The target was a bacterial methyltransferase type 11 domain-containing protein.

Target sequence: MIDTGTIATLSRRVAKRLRKPPVGWVRFGSLRRTEPVSRLYGWDRGRPIDRYYIETFLTAHGSLITGAVLEIGERVYTERFGRGVTRADMLHVDQVDGATYVADLTDAAVVPSDSYDCVILTQTLHLIFDMSAALQTIRRILKPGGVLLCTVPGISQVADGDWNKTWYWSLTPRAAERLLSAHFPPEAIDVQAFGNVLSATAFLQGLADRELRPKELAVADPEYPVIVTVVARKDDVAQ

Starting binder sequence: MFDLLAWRLDRLQKGLEDPDKAPSVDRMVDNFEENPEDFPLSKRSQKKFAKAAKKYRRKMRRLYRKYGLGRPRR

The two are predicted to dock like this:
Amino acid sequence: MIDTGTIATLSRRVAKRLRKPPVGWVRFGSLRRTEPVSRLYGWDRGRPIDRYYIETFLTAHGSLITGAVLEIGERVYTERFGRGVTRADMLHVDQVDGATYVADLTDAAVVPSDSYDCVILTQTLHLIFDMSAALQTIRRILKPGGVLLCTVPGISQVADGDWNKTWYWSLTPRAAERLLSAHFPPEAIDVQAFGNVLSATAFLQGLADRELRPKELAVADPEYPVIVTVVARKDDVAQ
Amino acid sequence: MFDLLAWRLDRLQKGLEDPDKAPSVDRMVDNFEENPEDFPLSKRSQKKFAKAAKKYRRKMRRLYRKYGLGRPRR
């Protein structure tokens, strides 16, 4: 005679099997393709999933985007998320309209030391082979007690053509922690991973954030980082 | 990519040069026009991209007419 406990155990095991398809039974639907839905990261479909996470991170840290702020490549995040900004500077590697400084971050002596309360460095380090040299510059130009807000790609499409020529890295949370710890006190570093297997898969296909539900986007699984974020603080002089 | 404006301008050029890329570039321009806040560009950069997108649209309409590929959306 089979007891009630044995029946309940068998029911749970059957339910587990039904939640995971057997080998060969995964239904890919529209995603059964070797060419992605989009090669434009989702810009042709809405907001890219990595940008959704970047803006989530910056929204959560908006109170740190204050005083003298340097943003790399653009001013949009300073303009959008800054609070009490007294100076909004931009560094670009090329001569472009609105650049406060034109320099490579690995060799940026033109930017004065101890000058910024906040540096915004989104989706930039992976394009710099000597990431340590860039981070030395970032630490130097921060005021004592100043903060770096940094994002890097994790699981991502790389670029094509000329844009691929300098795409060197994708970082794990551990790699980001090790890299930043060489330049900032470890206790002043906070590393976070955004994404999960669903959002990473959607991002690789070039889907937009609106193609997922908000609660699906919000699940954080550090084994599947779409992006890795870092908050790093420079030591105070008056320690 | 830290220079999103330069990258997007390059995508417009690629759409003009490669028929296989044109439909997705057309959709990117549509998305920019409908949802400019989704694009992380300063107001200055948005104006530059909007101007380039209008030029792209004009060139694409000319190409569609020249090769009989259908009418551009109005």

All structures and changes in binding described here were computed, and none was checked by experiment.

The first variant carried R44F, in helix 3 of the binder, where the arginine had rested against target D97. Predicted affinity was about the same, so the starting design remained the current lead. The phenylalanine found no steady partner on the target. An arginine beside an aspartate can look important, but this contact apparently contributed little.

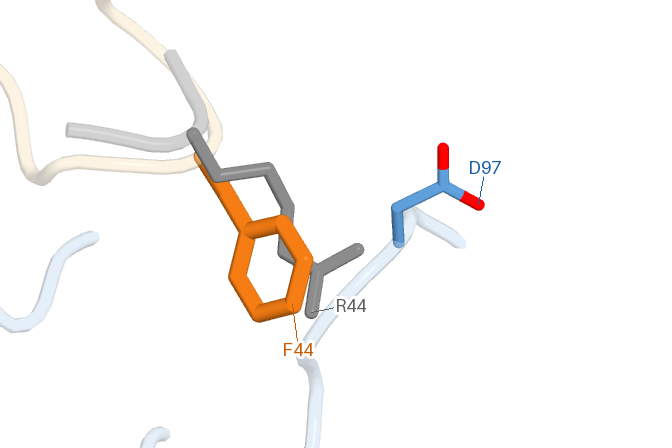
R44F beside target D97, with the old side chain in gray, the new one in orange and the target in blue. These views use one predicted model apiece and draw its polar contacts as dashes; some don't hold up in repeat predictions, and the text doesn't count them.

Mutation M28K changed a methionine in binder helix 2 that lay against target L40, W43 and D44. The variant was predicted to bind far worse and was dropped. The model could not place it on the target with confidence, so its contacts were uncertain. A likely reason was that the lysine's charge would have to shed water to sit beside a leucine and a tryptophan, a cost that the nearby aspartate did not seem to repay.

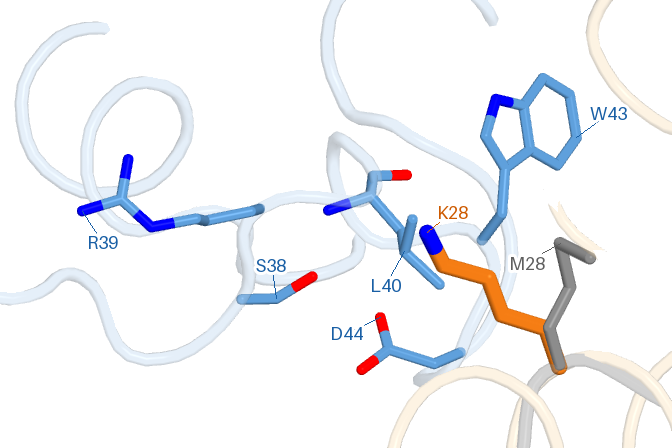
M28K laid onto the earlier design's pose, with target S38, R39, L40, W43 and D44.

In the binder loop between helices 2 and 3, P40A replaced a proline that sat against target W43, R51 and Y77. Predicted affinity increased, and this variant became the current lead. The alanine made only light contact with target W43, R51, E74, V76 and Y77, so the contacts did not explain the gain. Removing the proline ring may have let the loop settle more comfortably while keeping a small side chain toward the target.

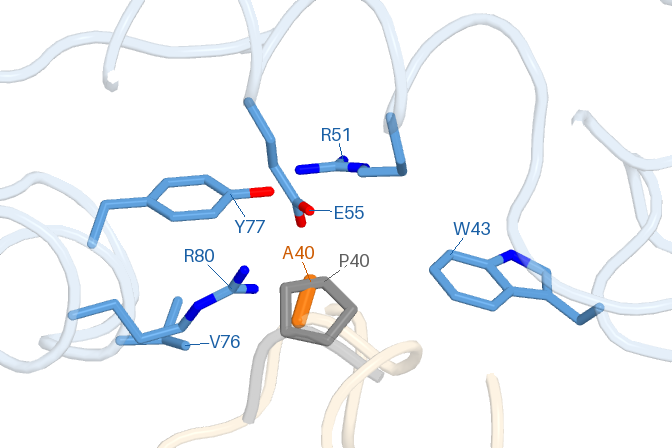
P40A among target W43, R51, E55, V76, Y77 and R80.

With A40 in place, M28G removed the binder side chain that met target L40, W43 and D44. This variant was expected to be a far weaker binder than the current lead and was not kept. The glycine only grazed target W43 and D44. Elsewhere, binder R11 and F49 came against target W43, and binder R44 left target D97. The new contacts apparently could not replace the methionine's cover over the nonpolar patch, and glycine may also have loosened helix 2.

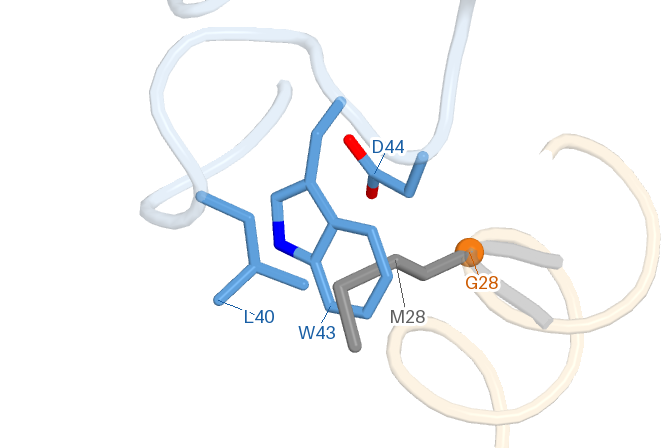
M28G with target L40, W43 and D44.

K48E reversed a charge in binder helix 3, where the lysine of the current lead lay against target D97 and formed a salt bridge with it. The predicted ranking hardly moved, and the lysine was retained. The glutamate had no lasting target contact, while binder L4 gained one with target W43. The salt bridge was probably worth little, as is common where water competes for both charges, though the new contact may have offset a loss.

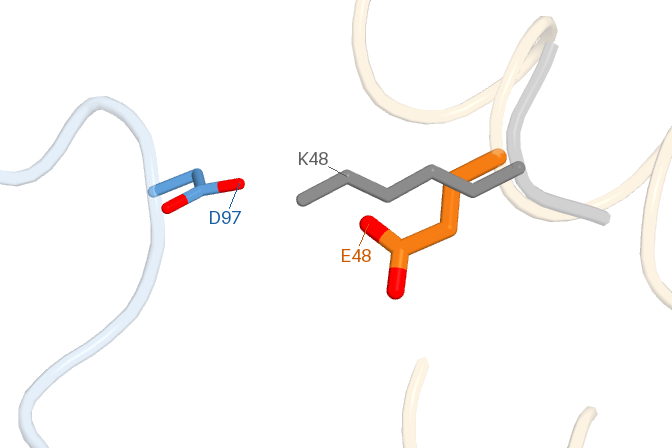
K48E beside target D97.

Next, A40G took away the binder methyl group that lightly touched target W43, R51, E74, V76 and Y77. By the model, the variant was less likely to bind, so alanine stayed. Glycine kept only faint contact with target W43 and V76. Alanine had thus ranked above both proline and glycine, which suggested a balance: proline may have been too constrained or bulky, while glycine left the loop too flexible and offered too little surface.

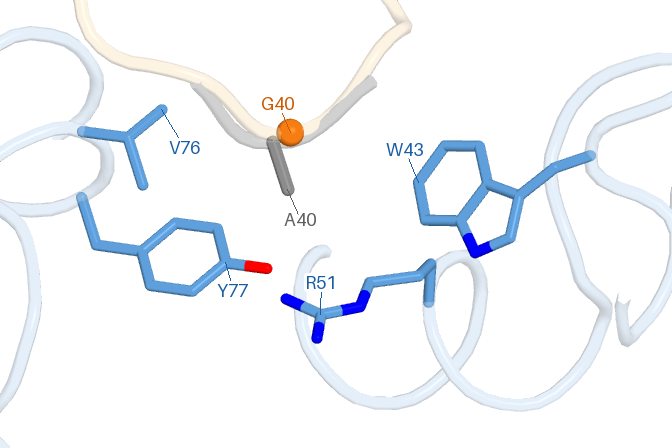
A40G with target W43, R51, V76 and Y77.

Mutation R44K exchanged the binder arginine next to target D97 for another positively charged residue. It was predicted to bind about as well as the current lead and was not adopted. The lysine just brushed target D97 and G98. Together with the phenylalanine result, this implied that binder position 44 depended little on either charge or shape.

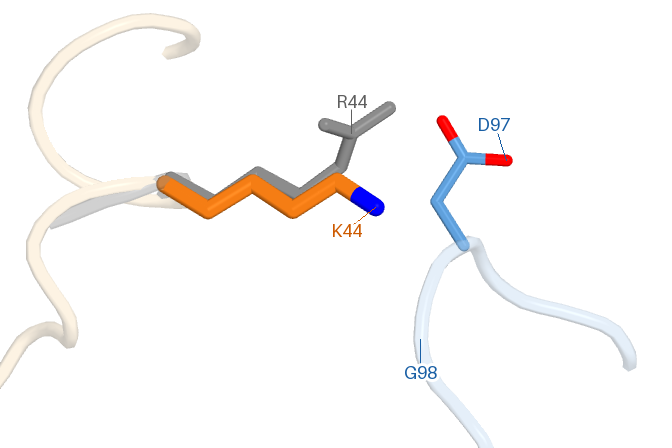
R44K near target D97 and G98.

M28Q put a neutral, polar side chain of similar length in place of the binder methionine that contacted target L40, W43 and D44. Predicted affinity decreased, and the methionine was kept. Glutamine reached the same target residues, and binder A40 also settled against target R51. Touching the right neighbors was therefore not enough, probably because an amide suited the leucine and tryptophan less well than a nonpolar thioether did. The penalty was milder than with lysine or glycine, consistent with a site that favored both bulk and hydrophobicity.

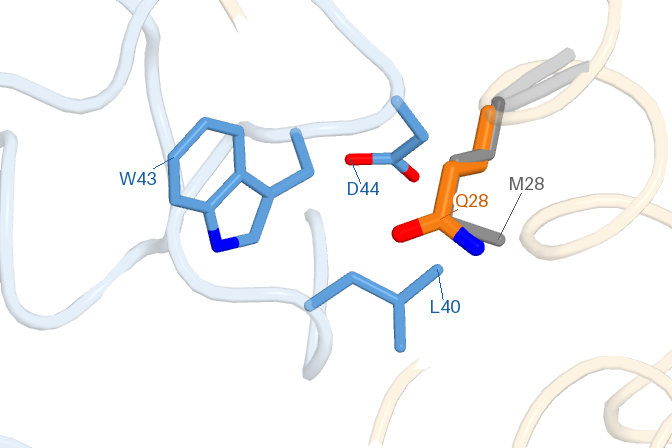
M28Q with target L40, W43 and D44.

Just before binder helix 3, S42N altered a serine that hydrogen-bonded to target E74 through both its backbone and its side chain. The variant ranked far worse in the predictions and was set aside. The asparagine lay against target V76 and E79 instead, without the bonds to E74. Binder R44 also lost target D97, while binder L4 gained target W43. The short hydroxyl probably allowed side chain and backbone to engage the glutamate together, a geometry that the longer amide could not reproduce.

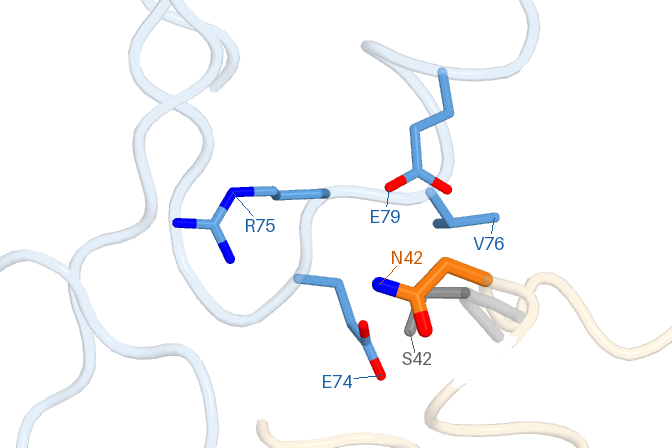
S42N with target E74, R75, V76 and E79.

N35H changed an asparagine in the loop after binder helix 2 that had only glancing contact with target R210. Predicted binding was essentially unchanged, and the current lead stood. Histidine touched the same arginine just as lightly, suggesting that another polar side chain capable of hydrogen bonding could serve here.

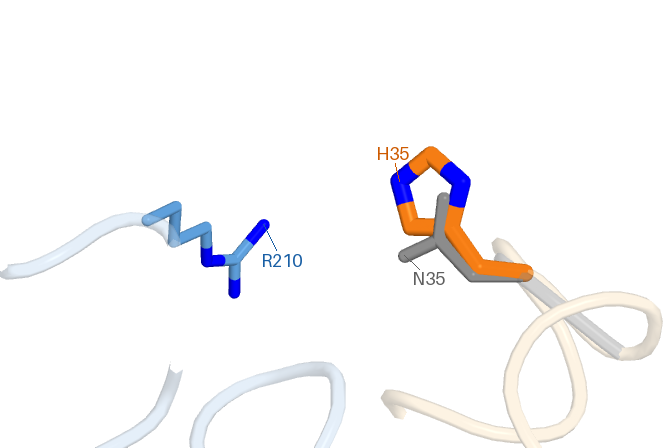
N35H beside target R210.

In binder helix 2, K21D replaced a lysine that just reached target D160. The model predicted worse binding, so the mutation was not carried forward. The aspartate made no steady contact with the target. Losing so faint a contact hardly explained the result, but charges act over a distance, and an attraction to target D160 may have turned into repulsion.

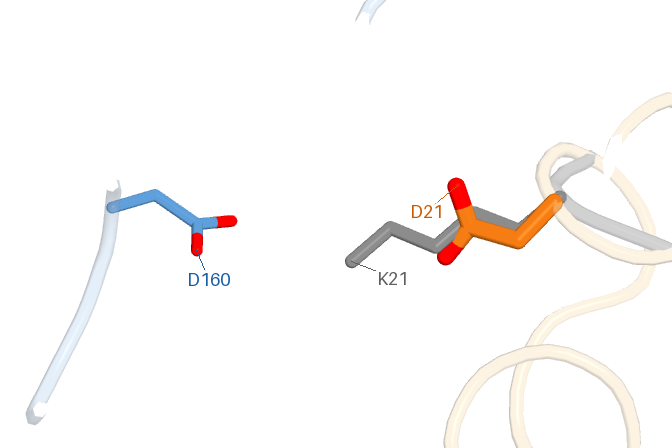
K21D near target D160.

Mutation R8F lay in binder helix 1, where the arginine leaned on target W43. The variant was expected to be a stronger binder and became the current lead, now carrying R8F/P40A. The phenylalanine met the same tryptophan, while binder L4 gained contact with target W43 and binder M1 with target L105. An aromatic ring probably complemented the indole and the surrounding nonpolar binder residues better than a charged side chain did, and it may have helped seat the binder's N-terminal end.

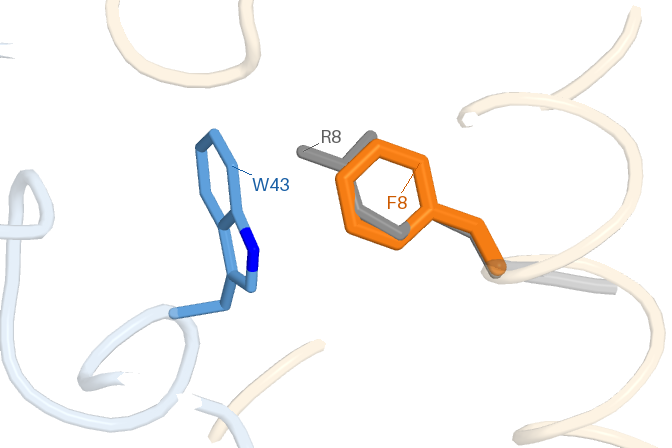
R8F beside target W43.

N31Y introduced a large ring into binder helix 2, replacing an asparagine that hydrogen-bonded to the backbone of target W43 and G46. Predicted affinity decreased sharply against the current lead, and the asparagine stayed. Tyrosine rested against target G46 and R210 but made neither bond. Backbone groups have little freedom to adjust to a new partner, so the small amide had probably supplied a precise fit that extra bulk could not replace.

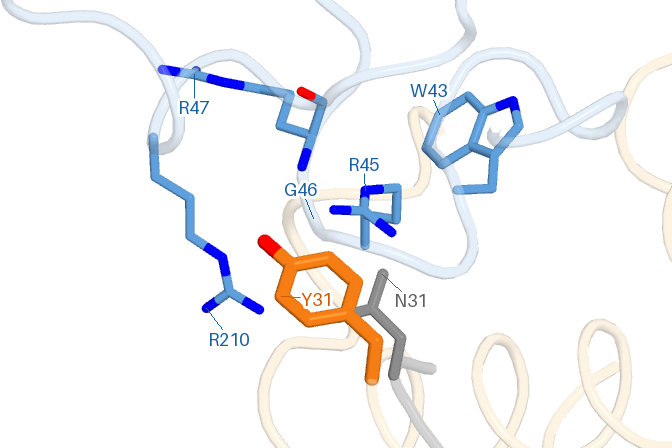
N31Y with target W43, R45, G46, R47 and R210.

With N35L, the binder asparagine that skimmed target R210 became a nonpolar residue of similar size. The variant was predicted to bind far worse and was discarded. Leucine lay against target W43, and the surrounding contacts shifted. Binder N31 gained target D44, binder F39 gained target R47, and binder D38 moved from target R47 to R80. The backbone hydrogen bonds from binder E37 to target R80 and from binder K43 to target E79 were lost. Since histidine had been tolerated, the likely trouble was that leucine sought the hydrophobic patch and pulled the loop out of its favorable arrangement.

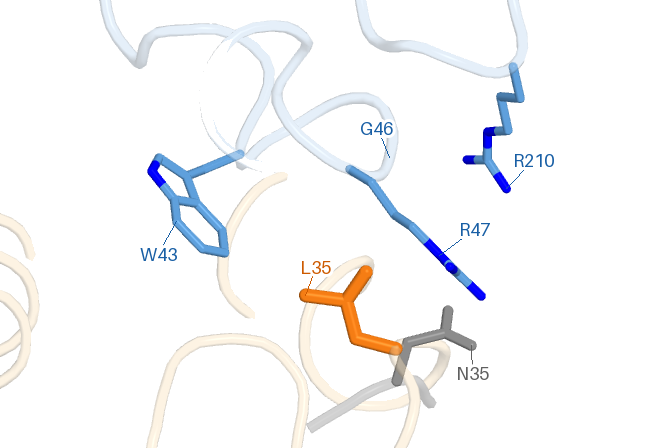
N35L with target W43, G46, R47 and R210.

R11Q removed a charge from binder helix 1, where the arginine lay along target L40 and formed a salt bridge with target D160. Predicted affinity stayed about level, and the arginine was retained. Glutamine preserved the contact with L40 without the salt bridge, which suggested that this ion pair added little.

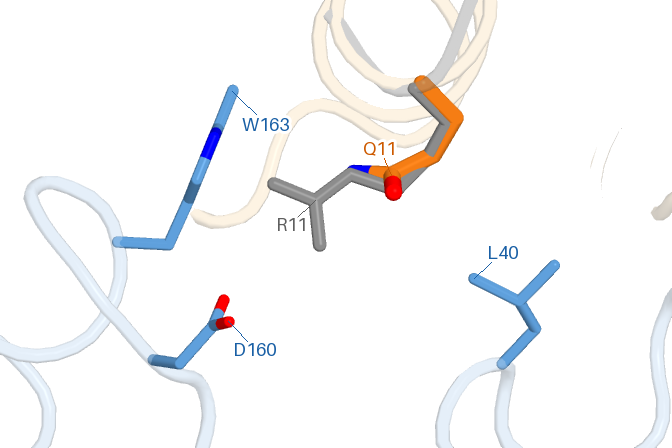
R11Q with target L40, D160 and W163.

The best design overall was R8F/P40A. It was predicted to bind far better than the starting design, and its interface was modelled with confidence.

Final binder sequence: MFDLLAWFLDRLQKGLEDPDKAPSVDRMVDNFEENPEDFALSKRSQKKFAKAAKKYRRKMRRLYRKYGLGRPRR

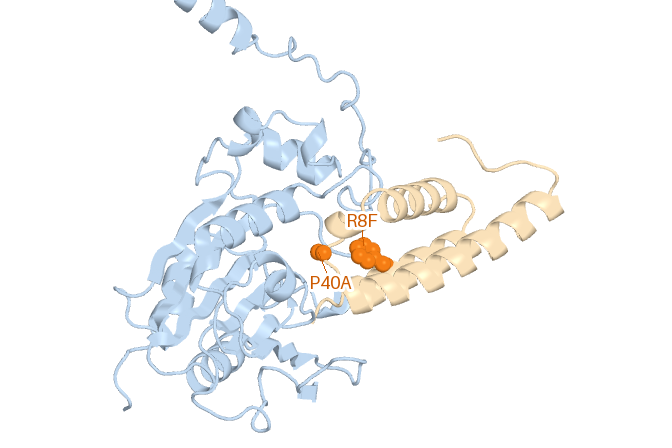
The whole final complex, with the target in pale blue, the binder in pale orange and the R8F/P40A side chains as orange spheres.

Taken together, the predictions favored a binder that surrounded target W43 and neighboring L40 with nonpolar side chains. Binder position 28 did best with methionine, and position 8 did better with phenylalanine than with arginine. Binder L4, W7 and F39 also met that tryptophan, while binder F2, A6, W7 and D10 lay against target W163, although none of these positions was varied. The polar residues that appeared to matter most were small and precisely placed: binder N31, bonded to the backbone of target W43 and G46, and binder S42, bonded to target E74. In the binder loop between them, the model favored alanine at position 40 and a polar residue, asparagine or histidine, at position 35.

The charged contacts of binder R11, R44 and K48 could each be given up with little predicted effect, whereas binder position 21, near target D160, favored lysine over aspartate. The predictions also argued against a charged, polar or absent side chain at binder position 28, larger replacements that broke the hydrogen bonds at 31 or 42, glycine or proline at 40, and leucine at 35, where an added hydrophobic contact came at the expense of nearby backbone hydrogen bonds.